Scientist: The target is a Bacillota [ribosomal protein bS18]-alanine N-acetyltransferase, and the binder is a 77-residue minibinder.

Target sequence: MILREMLVDDLDQVMEIEQDLFHVPWTKEGFFTFLTRDDAMFLVVEEKEKILGYCGLLMVLDEGDITNVAVRRDRQKEGIGAFLMQSLIRLAAEREVTTIHLEVRVGNETAIRLYERMGFTGDGIRKAYYSDPVEDALLMTRHPE

Starting design: DDSDEDEEERRARRKRKLEIMLEILEQLPDDGEESAELIEKFEEFLESDDIDEDEYMELKREFRKFIKEYLSQGEAQ

A model of the two together, with the target as the first chain:
């Protein structure tokens, strides 16, 4: 199991995961637009050329915004999401990105618990933020120590 | 008092962060009316030297929402 930066060649597999997991998935063009920017960081976990999961971060000076965290459905609950998040946070800190924000569906208790273990705390609710189905978002922030 | 100097630095950093976000928006491939509206809104706020934390956080959240929707354009068709 290898953690590395996402490459353009990974996008076909990433899109398979996006389309399987999300009702409103990101597009390949969307990933490509941000994959080539210095102010974005995308990570994958690979095993024998198979992408198991990925995450992304947009960085503006000392602030980061997590764009997505996804793990293949058949590989969930094996700690891959935690590995991605811990690695993203560590690499962000190396880039002096110390305040990190995310949004998550209020009903996604598993993800919320993971983010709480990673040091995120809730700091607001956005009504009807998500679609298909419509759902509120919990806003979460990880502050520097 | 260090708190006054800290606030001036925070305001300058907020303005710089919004400028970076505006640059990102301007560099995206043209995606229609919504990007232009957000760009104009950012430009209006950047004419001010006195952007407070609440204003900054709201603009940042609009930026984040726009970027995530931009990345999901395939569904909007």
């Amino acid at each position: 199991m290898i953690l590395r930066e996402m490459l353009v060649d990974d996008l076909d597999q990433v899109m398979e995961i996006e389309q399987d997991l999300f009702h409103v998935p990101w597009t390949k063009e969307g990933f490509f637009t941000f994959l080539t920017r210095d102010d974005a960081m995308f990570l994958v976990v690979e095993e024998k050329e198979k992408i198991l999961g990925y995450c992304g971060l947009l960085m503006v000076l000392d602030e980061g915004d997590i764009t997505n965290v996804a793990v293949r459905r058949d590989r969930q609950k094996e700690g891959i999401g935690a590995f991605l998040m811990q690695s993203l946070i560590r690499l962000a800190a190396e880039r002096e990105v110390t305040t990190i924000h995310l949004e998550v569906r209020v009903g996604n208790e598993t993800a919320i618990r993971l983010y709480e273990r990673m040091g995120f705390t809730g700091d607001g609710i956005r009504k009807a933020y998500y679609s298909d189905p419509v759902e509120d978002a919990l806003l979460m922030t990880r502050h520097p120590e | 008092d260090d708190s006054d100097e800290d606030e001036e630095e925070r305001r300058a950093r907020r303005k710089r962060k919004l400028e970076i976000m505006l640059e990102i928006l301007e560099q995206l491939p043209d995606d229609g009316e919504e990007s232009a509206e957000l760009i104009e809104k950012f430009e209006e706020f950047l004419e001010s030297d006195d952007i407070d934390e609440d204003e900054y956080m709201e603009l940042k959240r609009e930026f984040r929402k726009f970027i995530k929707e931009y990345l999901s354009q395939g569904e909007a068709q």

How does the binder sit?

Colleague: The structures are models, so every effect on binding is a prediction, not a measurement. The binder's first helix lies against the target's Val60 to Glu63 and reaches its Arg37. The third helix runs past the target's Asp65, His101 and Glu103, and its far end meets Trp26 and Phe34.

Scientist: The first trial is R13Y+R61W. Binder Arg13 has no steady contact, while Arg61 lies against the target's Arg126. Is this variant predicted to bind less well than the starting design?

Colleague: No, better, and both mutations are kept. Tyr13 rests on the target's Leu61 and Asp62, and Trp61 on its Arg126, Tyr129 and Leu139. Added aromatic packing and relief from repulsion between the arginines may both help, but neither mutation can take the credit alone.

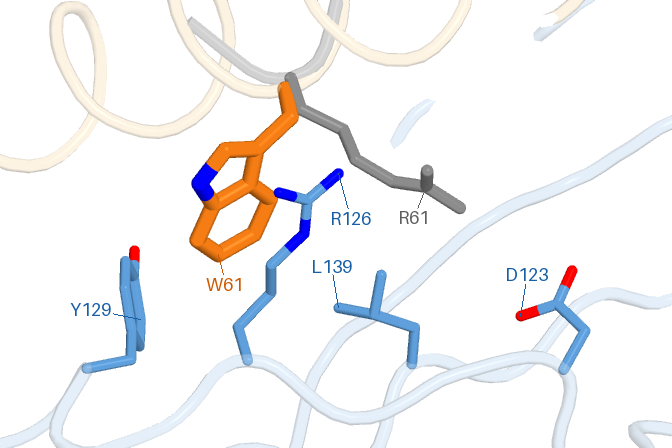
R61W beside target Asp123, Arg126, Tyr129 and Leu139, with the old side chain gray, the new one orange and the target's residues blue. Dashes in these pictures mark polar contacts in a single prediction; the text follows the consensus of the predictions, so the two can differ.

Scientist: Binder Ile20 packs against the target's Val60 and Leu61. Can you tell me whether I20M improves or worsens predicted binding?

Colleague: It worsens it, so isoleucine stays. Methionine touches the same residues, but the binder's Lys17 loses its salt bridge to target Asp62, and its Tyr56 a hydrogen bond to target Glu63. The stiffer, branched isoleucine may seat the helix better.

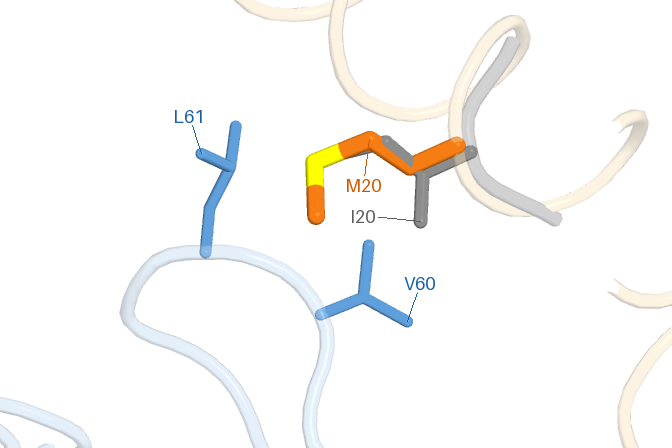
I20M beside target Val60 and Leu61.

Scientist: Binder Tyr56 packs on and hydrogen-bonds to the target's Glu63. I'd welcome your opinion on whether Y56K pushes the expected affinity up or down.

Colleague: Down. Despite its complementary charge, lysine finds no steady partner. The rigid ring probably holds a hydrogen-bonding group in place as a flexible chain does not.

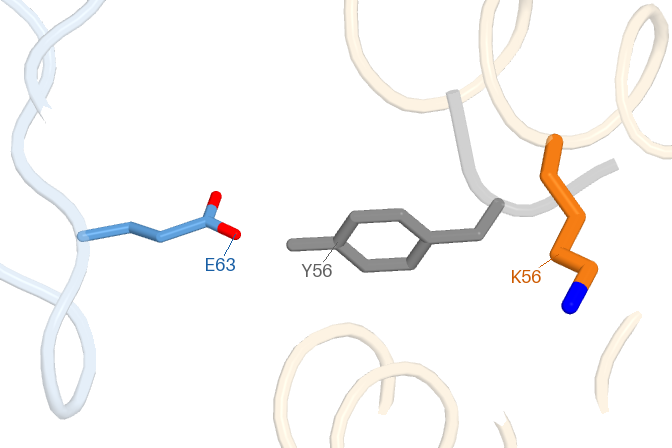
Y56K near target Glu63.

Scientist: Binder Arg64 forms salt bridges with the target's Asp65 and Glu103. Does R64V bind less well in the model than the best design so far?

Colleague: No, it binds better and is carried forward. Valine gives up those salt bridges and simply rests against Asp65. The contacts don't explain the gain, though a compact side chain may fit here with less crowding.

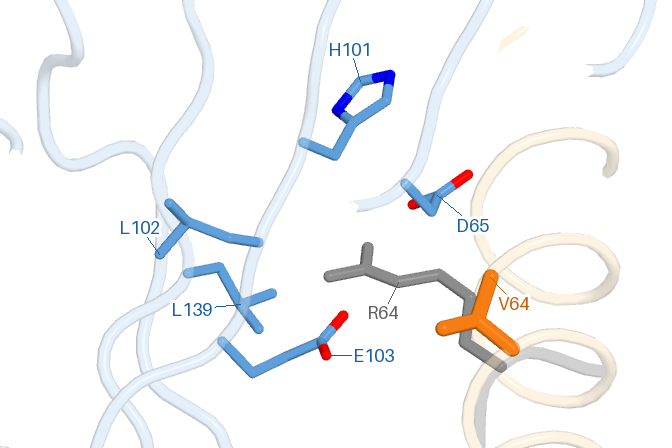
R64V among target Asp65, His101, Leu102, Glu103 and Leu139.

Scientist: Binder Ile24 leans on the target's Arg37 and Asp39, and Lys65 on its Tyr129. Does I24A+K65E improve or worsen computed binding?

Colleague: It worsens it, and both are dropped. Ala24 hardly reaches its neighbors. Glu65 hydrogen-bonds to Tyr129 but brings negative charge close to the target's Glu103. Lost packing, repulsion or both could be responsible.

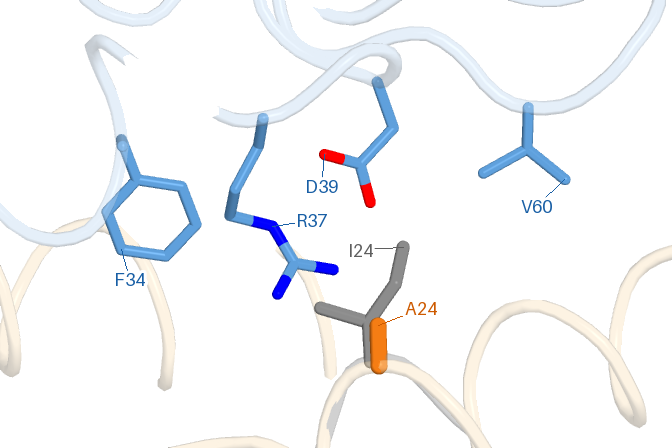
I24A near target Phe34, Arg37, Asp39 and Val60.

Scientist: What about K65Y, at that same lysine against target Tyr129? Does predicted affinity go up or down?

Colleague: Neither, it seems, so lysine stays. Tyrosine packs on Tyr129 too, which suggests that this contact needs no positive charge and gains little from a ring.

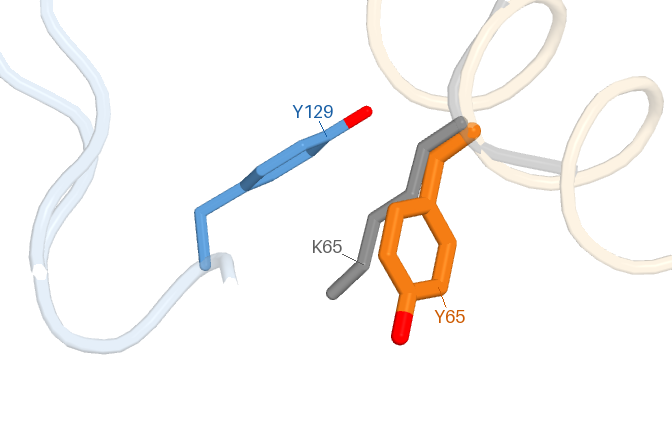
K65Y beside target Tyr129.

Scientist: Binder Lys17 lies across the target's Val60, Leu61 and Glu63, with salt bridges to Asp62 and Glu63. Is K17V expected to bind less well than the best design so far?

Colleague: Yes, far less well. Valine only grazes Val60 and Leu61, and the salt bridges vanish. New hydrogen bonds from the binder's Tyr13 don't make up for it. Lysine probably supplies both reach across the hydrophobic patch and a charge for the acids beside it.

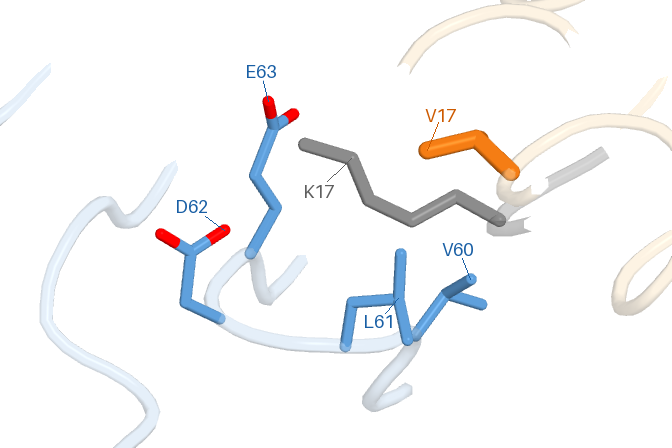
K17V near target Val60, Leu61, Asp62 and Glu63.

Scientist: Binder Val64 rests on the target's Asp65. Can you tell me whether V64Q improves or worsens binding in the model?

Colleague: It worsens it, even though glutamine adds a hydrogen bond to Asp65. Arginine and glutamine both make polar contacts here and both trail valine, so a small nonpolar side chain seems the better fit. Valine stays.

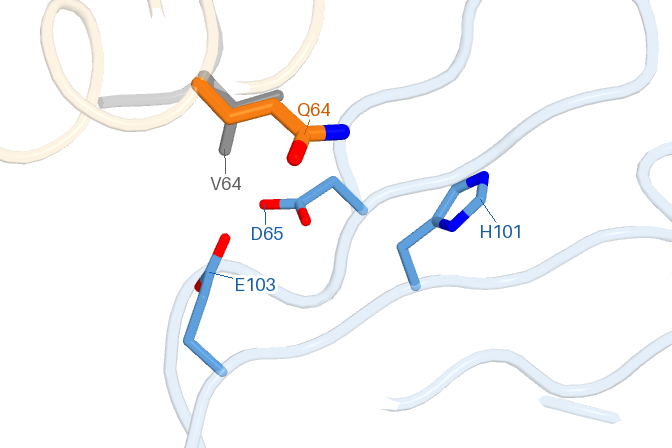
V64Q beside target Asp65, His101 and Glu103.

Scientist: Binder Arg16 has touched the target's Leu61 since the first trial. I'd welcome your view on whether R16K moves predicted affinity up or down.

Colleague: Neither direction, so arginine remains. Lysine rests on Leu61 as well, presumably because either residue offers the leucine a stretch of hydrocarbon chain.

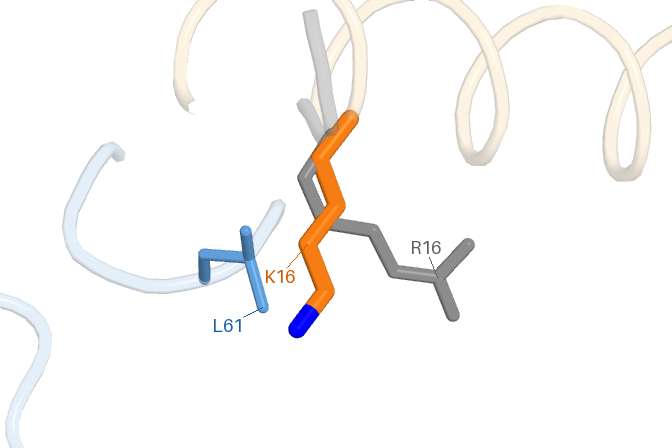
R16K beside target Leu61.

Scientist: K17Y replaces the lysine that covers target Val60 and Leu61 and pairs with Asp62 and Glu63. Is it predicted to bind less well than the best design so far?

Colleague: Yes, less well. Tyrosine keeps the packing but cannot form the salt bridges, and the binder's Tyr56 loses its hold on target Glu63. Bulk apparently cannot stand in for the charge.

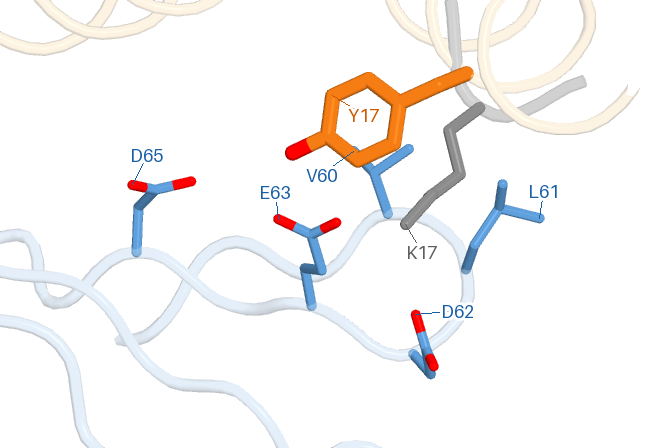
K17Y among target Val60, Leu61, Asp62, Glu63 and Asp65.

Scientist: Binder Met21 packs against the target's Val60. Does M21R improve or worsen computed binding?

Colleague: It improves it, giving a new best design so far. Arginine still touches Val60 and adds salt bridges to the target's Glu63 and Asp65, though binder Lys17 lets go of target Asp62. The likely advantage is a long chain that preserves the packing while delivering positive charge to an acidic surface.

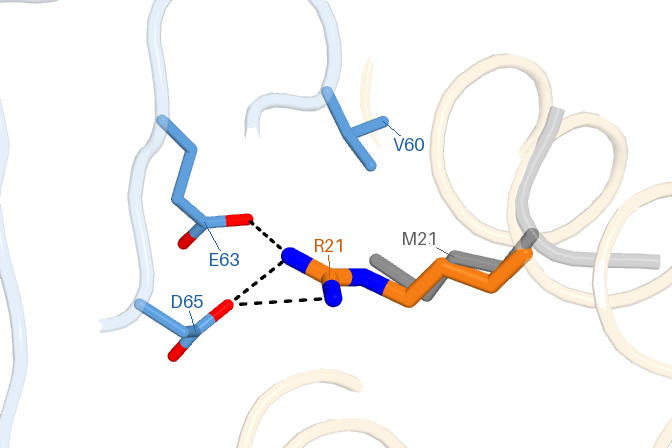
M21R beside target Val60, Glu63 and Asp65.

Scientist: In that design, binder Glu58 forms a salt bridge with the target's Arg126. Would E58D push the expected affinity up or down?

Colleague: Neither, it seems, and glutamate stays. The shorter aspartate scarcely reaches Arg126, so that salt bridge may be worth little.

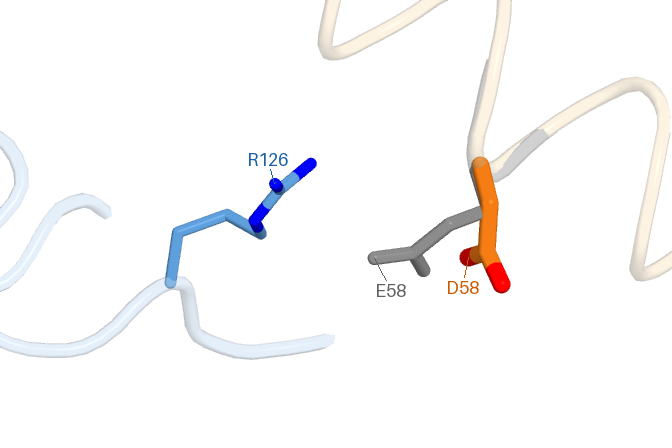
E58D near target Arg126.

Scientist: Binder Lys17 still packs on target Val60, Leu61 and Glu63, with a salt bridge to Glu63. Does K17F bind less well in the model than the best design so far?

Colleague: Yes, less well. The ring keeps the packing but loses the salt bridge, and the binder's Arg21 loses its contacts with target Val60 and Glu63. Both aromatics cost less than valine did, which suggests that reach and charge each contribute.

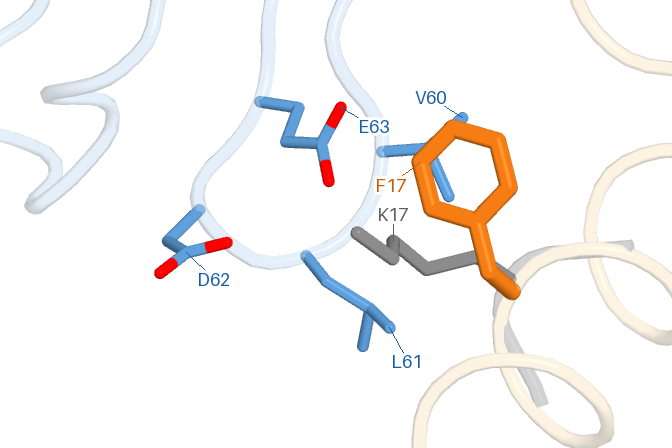
K17F beside target Val60, Leu61, Asp62 and Glu63.

Scientist: Binder Glu58 pairs with target Arg126. Binder Leu71 packs on the target's Trp26, Gly30 and Phe34, and its backbone hydrogen-bonds to Thr27. Can you tell me whether E58L+L71F improves or worsens predicted binding?

Colleague: Neither; it looks neutral, and the pair is not kept. Leu58 has no lasting contact, while Phe71 retains the leucine's contacts and adds the target's Thr33. Both mutations may matter little, or their effects may cancel.

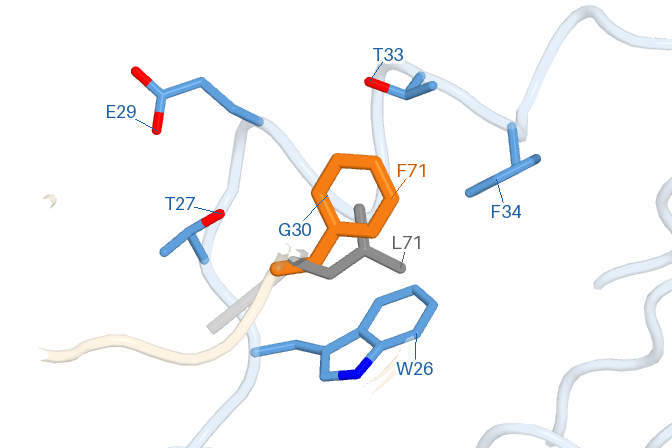
L71F among target Trp26, Thr27, Glu29, Gly30, Thr33 and Phe34.

Scientist: Binder Lys65 still lies against the target's Tyr129. I'd welcome your opinion on whether K65Q sends computed affinity up or down.

Colleague: Neither direction, so lysine stays. Glutamine makes the same contact, as tyrosine did. Quite different side chains seem able to provide this packing.

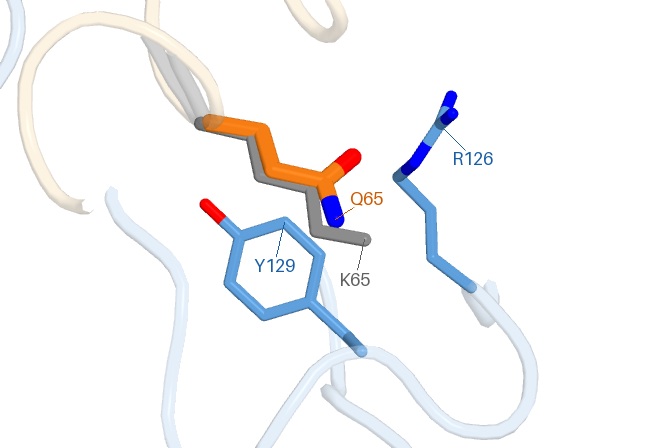
K65Q near target Arg126 and Tyr129.

Scientist: E58Y swaps the glutamate that pairs with target Arg126 for an aromatic residue. Is it expected to bind less well than the best design so far?

Colleague: No, about as well, and it is not adopted. Tyrosine makes no steady contact, but the binder's Glu62 takes up a salt bridge with Arg126, which may offset any loss.

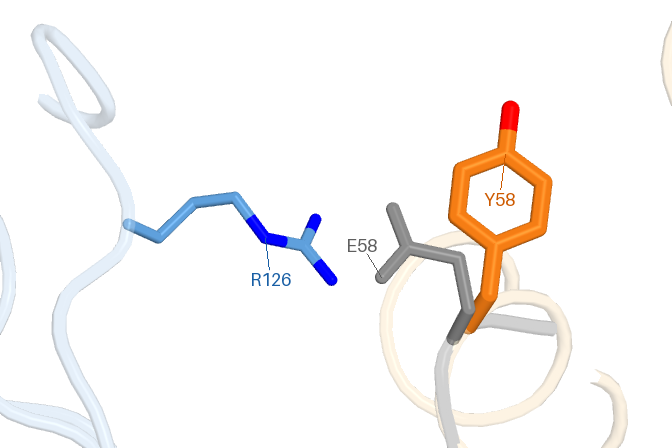
E58Y near target Arg126.

Scientist: And E58H, at the same partner of target Arg126? Does it improve or worsen binding in the model?

Colleague: Neither, so glutamate remains. Histidine has no stable contact, and this time no replacement salt bridge appears. That strengthens the inference that the original pairing contributes little.

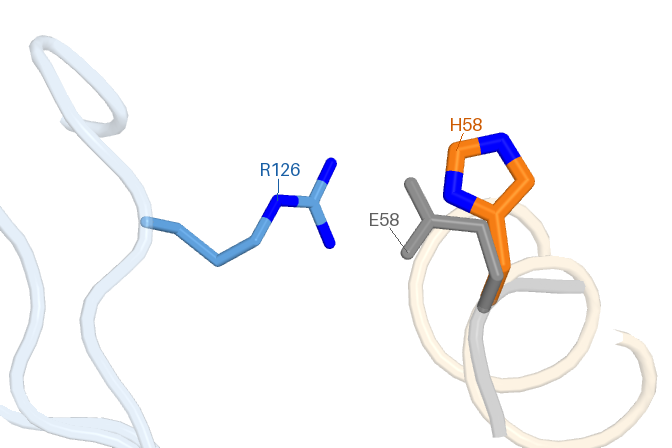
E58H near target Arg126.

Scientist: Binder Leu71 sits against the target's Trp26, Gly30 and Phe34, with its backbone bonded to Thr27. Does L71A push predicted affinity up or down?

Colleague: Up, and it is carried forward. Alanine touches the same residues and keeps the backbone hydrogen bonding, so the contacts alone don't account for the gain. Perhaps a methyl group is enough here and lets the helix settle more comfortably against the target.

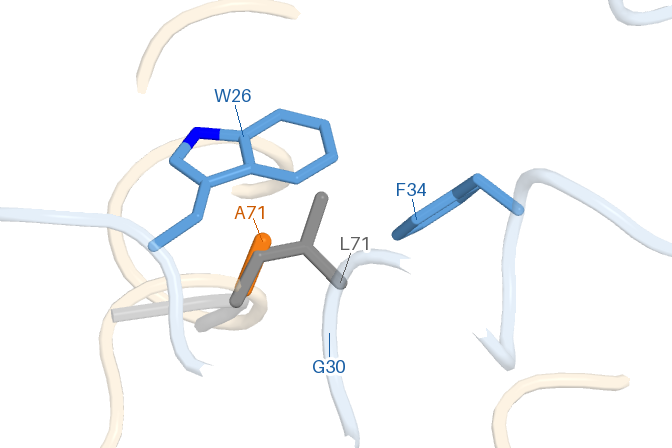
L71A beside target Trp26, Gly30 and Phe34.

Scientist: Binder Ile67 packs on the target's Phe34 and Leu58. Is I67E predicted to bind less well than the best design so far?

Colleague: Yes, less well. Glutamate still touches Phe34 and gains a salt bridge to the target's Arg37, but loses Leu58. The binder's Ile24 and Gln27 also lose Arg37, and its Leu28 loses Phe34. A charge is probably costly on this hydrophobic patch, and it may draw Arg37 from its other partners.

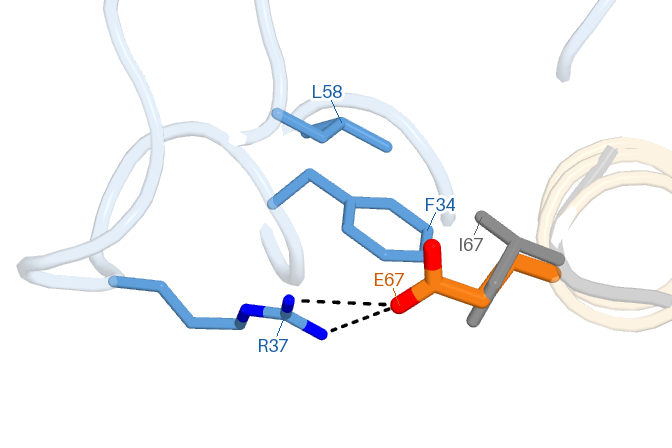
I67E among target Phe34, Arg37 and Leu58.

Scientist: Which design comes out best overall?

Colleague: The one carrying R13Y+M21R+R61W+R64V+L71A. It is predicted to bind far better than the start, and its interface is modeled with confidence.

Final design: DDSDEDEEERRAYRKRKLEIRLEILEQLPDDGEESAELIEKFEEFLESDDIDEDEYMELKWEFVKFIKEYASQGEAQ

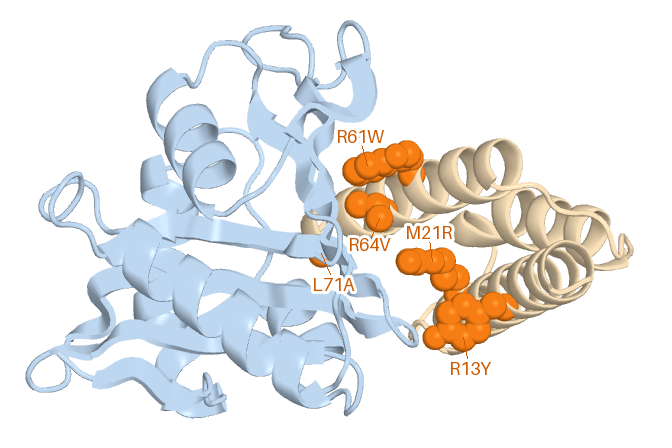
The whole final complex, with the target pale blue, the binder pale orange and the side chains that differ from the start as orange spheres.

Scientist: So what does this target want from a binder?

Colleague: The predictions favor long, positive side chains where the target's Val60 and Leu61 border its acidic Glu63 and Asp65. The binder's Lys17 and Arg21 fill that role, alongside Tyr56 hydrogen-bonding to target Glu63. They favor branched hydrophobic residues at binder position 20, against target Val60 and Leu61, and at 67, against target Phe34 and Leu58. Small nonpolar residues do best at binder positions 64 and 71. The aromatics Tyr13 and Trp61 are favored as a pair, with Trp61 ending up against the target's His101, Leu102, Glu103 and Leu139.

Binder position 58 tolerates varied side chains, 16 accepts lysine, and 65 accepts tyrosine or glutamine. The predictions argue against uncharged replacements for Lys17, methionine at 20, lysine at 56, long polar residues at 64, an acid at 67, and alanine at 24 combined with glutamate at 65. On this surface, a new salt bridge or hydrogen bond seems most useful when the packing around it is preserved.